# Changes to a minibinder against an RNA 2',3'-cyclic phosphodiesterase

The binder covers a surface of strands and neighboring loops on RNA 2',3'-cyclic phosphodiesterase from Orrella dioscoreae, where aromatic side chains lie among arginines and histidines. All structures and binding outcomes here come from a computational model, and none is measured.

Target sequence: MPTPWNRCFIALAPDAESRETLANLPVPDTVRRVAYDDLHLTLAFLGGIAPPQGHALSDALHVLAEPLPALDFQGLALWPSPHHPRVLVARYTLAPALQDMLKGLHRVLRELDLPVEARPFQPHVTLARLRPDRPPLAAESLQWMEGLHGVPPLHLDSLGLYASLPVEHGPRYRALQSVPLVPDYD

Starting binder, the first baseline: MSEKEFKKVVKEFDEAMEELLELYKEMGGDLEKQKEIREKYEKMMAYFEKKGFPYMSPQDFMEELEDLA

## 1. Position 14

The first mutant changes D to T at position 14, in binder helix 1, on a baseline with no reliable pose. The predicted effect is neutral. The mutant also lacks a defined pose, and the baseline stays.

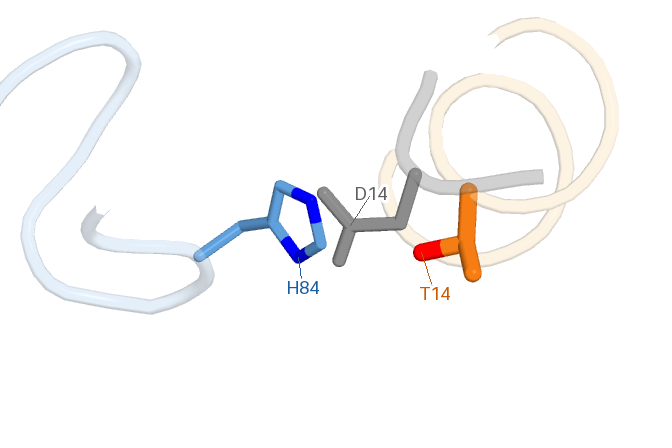
D to T at position 14 near H84, with the old side chain gray, the new one orange and target residues blue. The close-ups each come from a single predicted structure, whose polar contacts are dashed; the text goes by what most predictions agree on, which may be fewer bonds.

## 2. Position 34

Q becomes E at position 34, in helix 2 of the same baseline. Predicted affinity increases, and this mutant becomes the baseline. A pose emerges in which E34 rests on target G47 and hydrogen-bonds to the backbone of G48. Its negative charge may suit the nearby target R7.

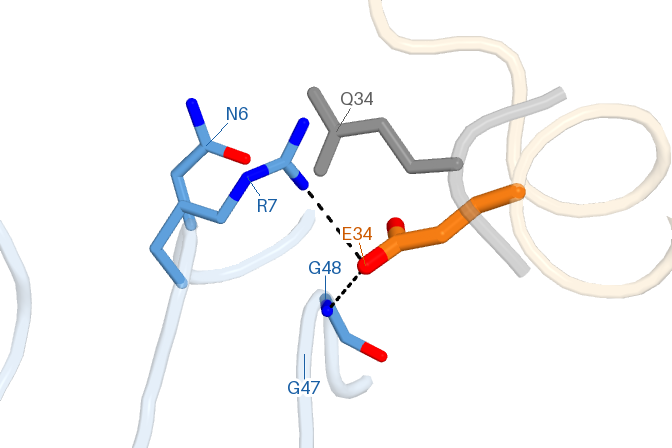
Q to E at position 34, with target N6, R7, G47 and G48.

## 3. Position 27

The change is M to D at position 27, a helix 1 residue without a stable target contact. The result is a predicted loss, and the pose becomes uncertain. Contacts do not explain this, though aspartate may destabilize the helix.

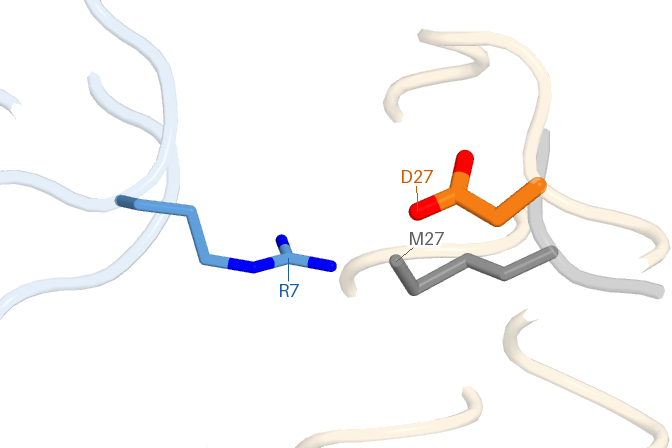
M to D at position 27, with target R7.

## 4. Positions 13 and 62

This mutant combines F to W at position 13 with M to K at position 62. F13 grazes target P80, H84 and R86, while M62 lies against target F45. The pair is expected to reduce affinity, and no reliable pose remains. Added bulk or a charge beside the target's ring could be responsible.

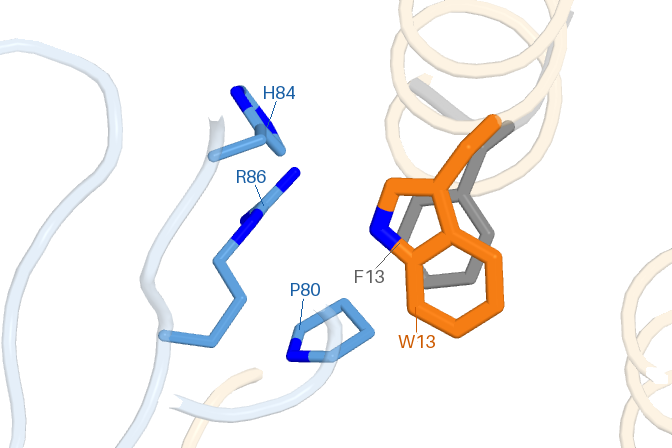
F to W at position 13, with target P80, H84 and R86.

## 5. Positions 55 and 63

Y becomes F at position 55, and E becomes N at position 63. In the binder's loop, Y55 contacts target W79, R119 and Q122. In helix 3, E63 touches target R172, salt-bridges to R129 and hydrogen-bonds to Y173. The mutant is inferior by the score and has no settled pose. Losing either the hydroxyl or the charge may matter.

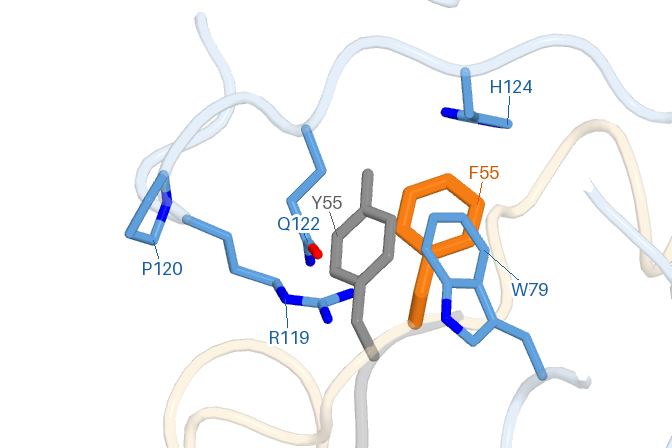
Y to F at position 55, with target W79, R119 and Q122.

## 6. Position 45

Binder M45 leans on target R119, and the change is M to W at position 45. Predicted affinity is essentially unchanged, so methionine stays. The tryptophan also reaches target P80, and binder E42 pairs with target R119, but these added contacts bring no evident benefit.

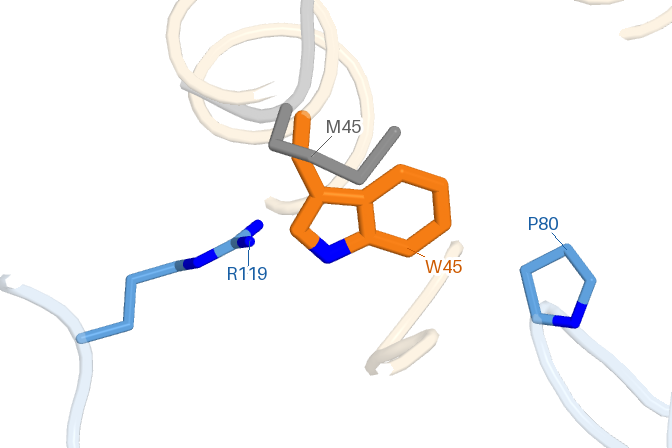
M to W at position 45, with target P80 and R119.

## 7. Positions 64 and 66

The changes are E to K at position 64 and E to L at position 66, whose glutamates form salt bridges with target R86 and R172, respectively. The predicted effect is negative. The model cannot place the mutant reliably, plausibly because two acids are gone and lysine would repel the arginines.

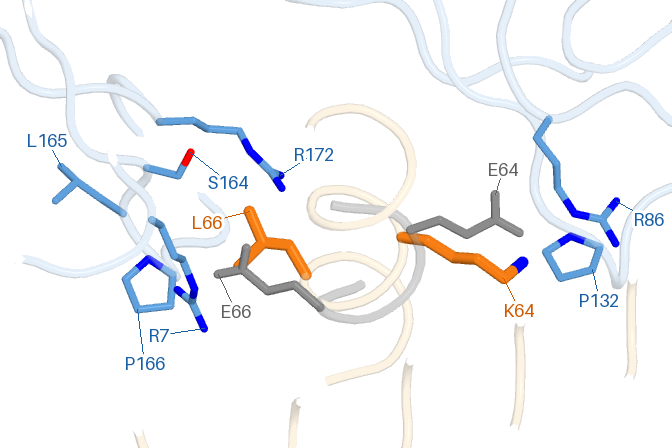
E to K at position 64 and E to L at position 66, with target R7, R86 and R172.

## 8. Positions 31 and 38

L becomes A at position 31, and R becomes K at position 38. L31 covers target G48, while R38 touches target P115 and hydrogen-bonds to the backbone of F45. Predicted affinity decreases, and the pose is unresolved. Alanine may be too short, or lysine may not reproduce arginine's bonding geometry.

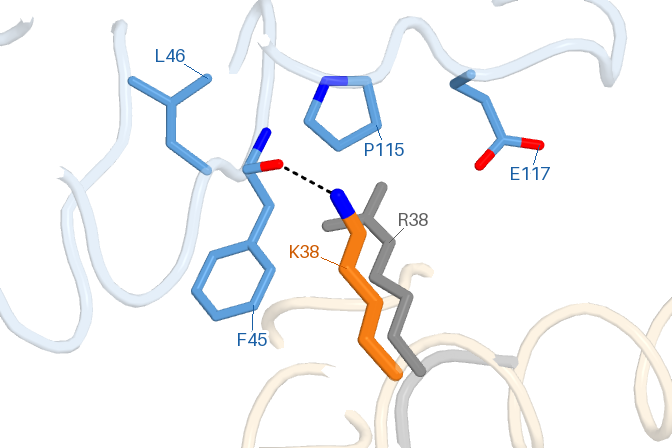
R to K at position 38, with target F45, L46, P115 and E117.

## 9. Positions 56 and 63

This mutant pairs M to F at position 56 with E to D at position 63. M56 touches target R86, and E63 engages target R129, R172 and Y173. A large predicted gain follows, and both changes enter the baseline. F56 nestles among target W79, P80, R86 and V87. D63 keeps the Y173 hydrogen bond and salt-bridges to R172 instead of R129. Broader nonpolar packing with the charge preserved is a likely reason, though neither change is tested alone.

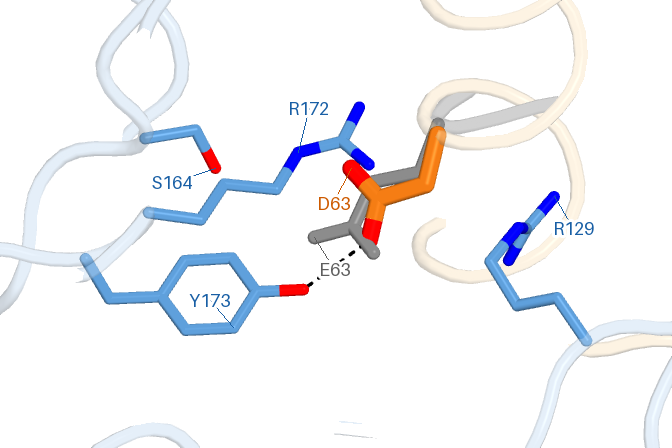
E to D at position 63, with target R129, R172 and Y173.

## 10. Position 42

The change is E to Y at position 42, in helix 2, where the glutamate has no persistent target contact. Predicted affinity decreases sharply. Y42 meets target E117, while binder Y55 loses its hydrogen bond to E117 and binder R38 loses its bond to the target backbone. The ring may crowd these neighbors.

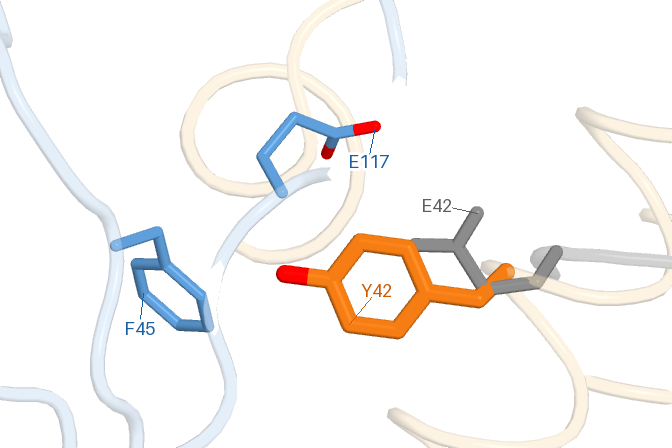
E to Y at position 42, with target F45 and E117.

## 11. Positions 63 and 66

D becomes Y at position 63, and E becomes N at position 66. D63 bonds to target R172 and Y173, and E66 now pairs with target R7. The predicted effect is strongly negative, with no dependable pose. Removing two acids probably weakens attraction to this basic patch, and tyrosine may fit poorly.

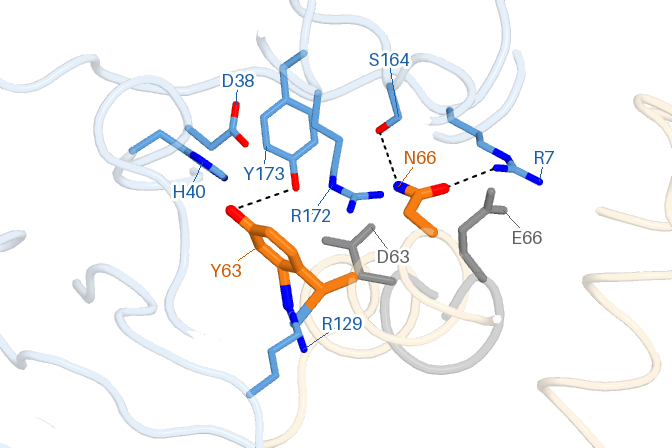
D to Y at position 63 and E to N at position 66, with target R7, R129, R172 and Y173.

## 12. Position 34

The change is E to Q at position 34, restoring the starting residue where E34 meets target G47 and G48. The mutant is far inferior by the score. Q34 hydrogen-bonds to the backbones of target N6 and G48, but the G47 contact and several binder loop contacts disappear. Together with mutant 2, this suggests that charge matters here beyond hydrogen bonding.

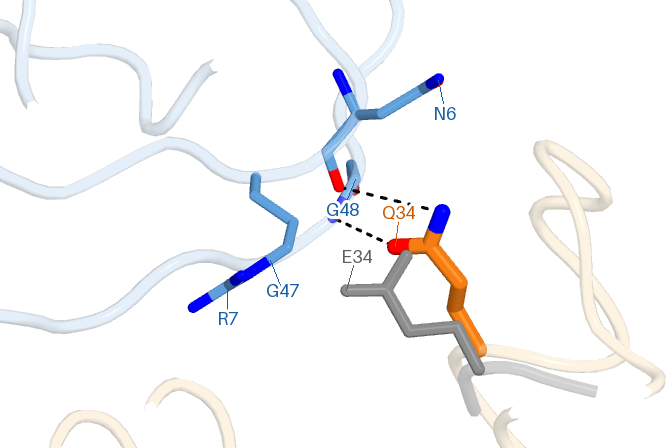
E to Q at position 34, with target N6, R7, G47 and G48.

## 13. Position 58

P becomes F at position 58, in helix 3, where the proline contacts target F45 and E117. The change is expected to enhance affinity and is carried forward. F58 lies against target F45, probably offering a broader nonpolar face. Binder D60 gains a hydrogen bond to target H124 and loses its salt bridge to R129.

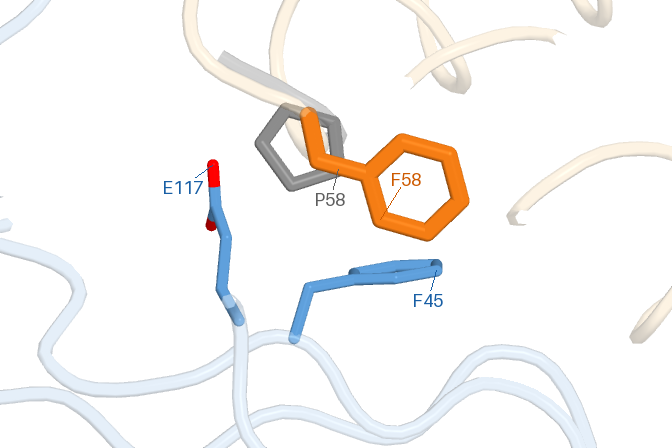
P to F at position 58, with target F45 and E117.

## 14. Positions 38 and 55

The changes are R to E at position 38 and Y to H at position 55. R38 engages the target's F45 backbone and P115, while Y55 contacts target W79, R119 and Q122. The predicted loss is large. E38 only brushes target F45, and H55 keeps just R119, adding a hydrogen bond to it. Glutamate cannot replace arginine as a hydrogen-bond donor and histidine covers less surface, so either may contribute.

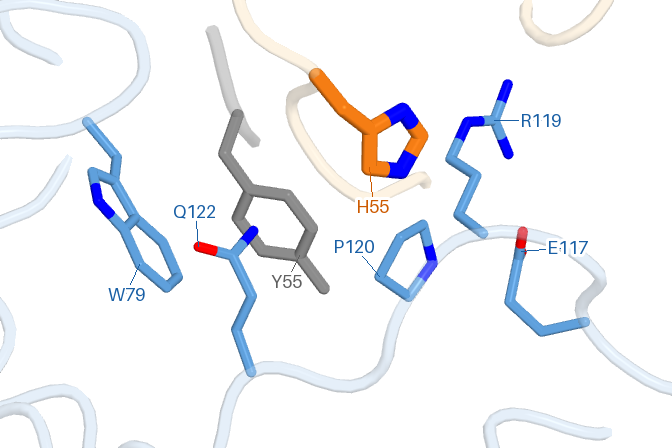
Y to H at position 55, with target W79, R119 and Q122.

## 15. Position 58

F becomes N at position 58, replacing the ring that rests on target F45. This is expected to reduce affinity greatly. N58 still touches that residue and adds hydrogen bonds to target E117 and R119. These apparently cannot make up for the lost aromatic packing.

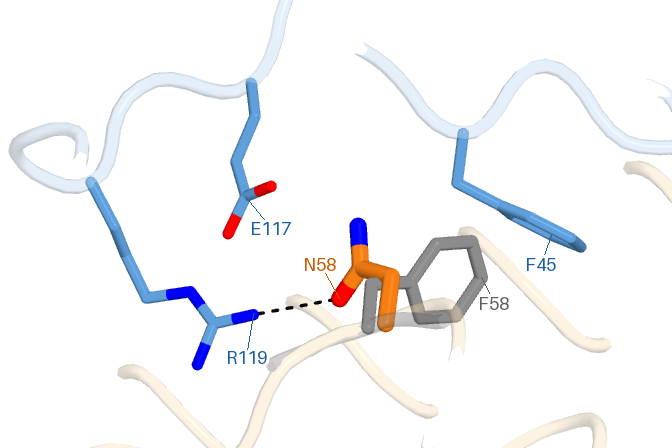
F to N at position 58, with target F45, E117 and R119.

## 16. Positions 54 and 59

This mutant combines P to L at position 54 with Q to H at position 59. The P54 backbone hydrogen-bonds to target R119. Q59 touches target F9, T42 and F45 and hydrogen-bonds to H40 and T42. The mutant is superior by the score and becomes the baseline. L54 packs against target W79 and P80 and bonds backbone to backbone with P80, perhaps using the amide hydrogen that proline lacks. H59 contacts the same four target residues as Q59, keeping the T42 hydrogen bond. Either change may drive the predicted gain.

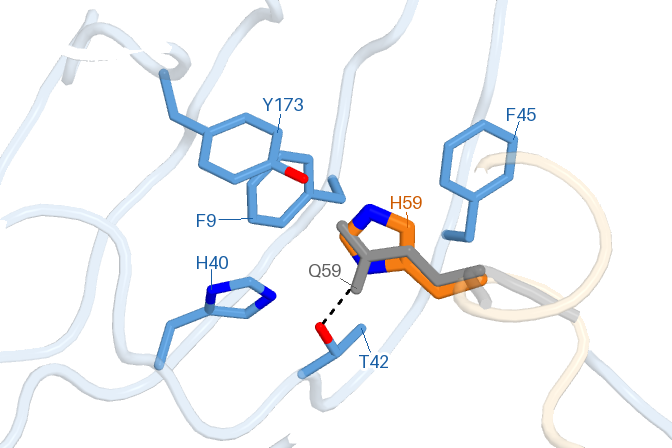
Q to H at position 59, with target F9, H40, T42 and F45.

## What the predictions favor

Mutant 16 is the best design overall, with a confidently modelled interface and a large predicted gain over the start. It carries E34, L54, F56, F58, H59 and D63.

Final binder: MSEKEFKKVVKEFDEAMEELLELYKEMGGDLEKEKEIREKYEKMMAYFEKKGFLYFSFHDFMDELEDLA

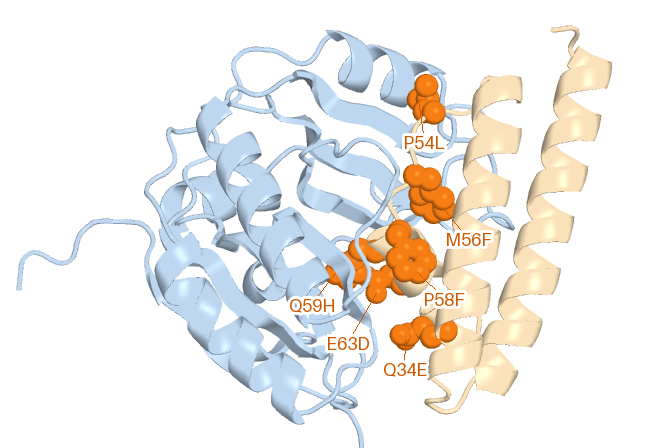
The final complex, with the target pale blue, the binder pale orange and side chains that differ from the start as orange spheres.

The predictions favor a nonpolar center. Binder L54, Y55 and F56 gather around target W79 and P80, while binder F58 and M62 cover target F45. Beside them, binder H59 offers a ring that both packs and hydrogen-bonds to target T42.

Around this center, the model favors acids. Binder D63, E64, E66 and D67 pair with target R129, R86, R7 and R32, respectively, and binder E34 and R38 hold the target backbone at G48 and F45. Single changes give the clearest support for an acid at position 34 and an aromatic ring at 58. Evidence for positions 38, 54 to 56, 59, 62 to 64 and 66 comes from paired changes and is less certain, and 67 is untested.

The predictions argue against neutralizing position 34 or stripping acids from helix 3, and against aspartate at 27, tyrosine at 42 or a small polar side chain at 58.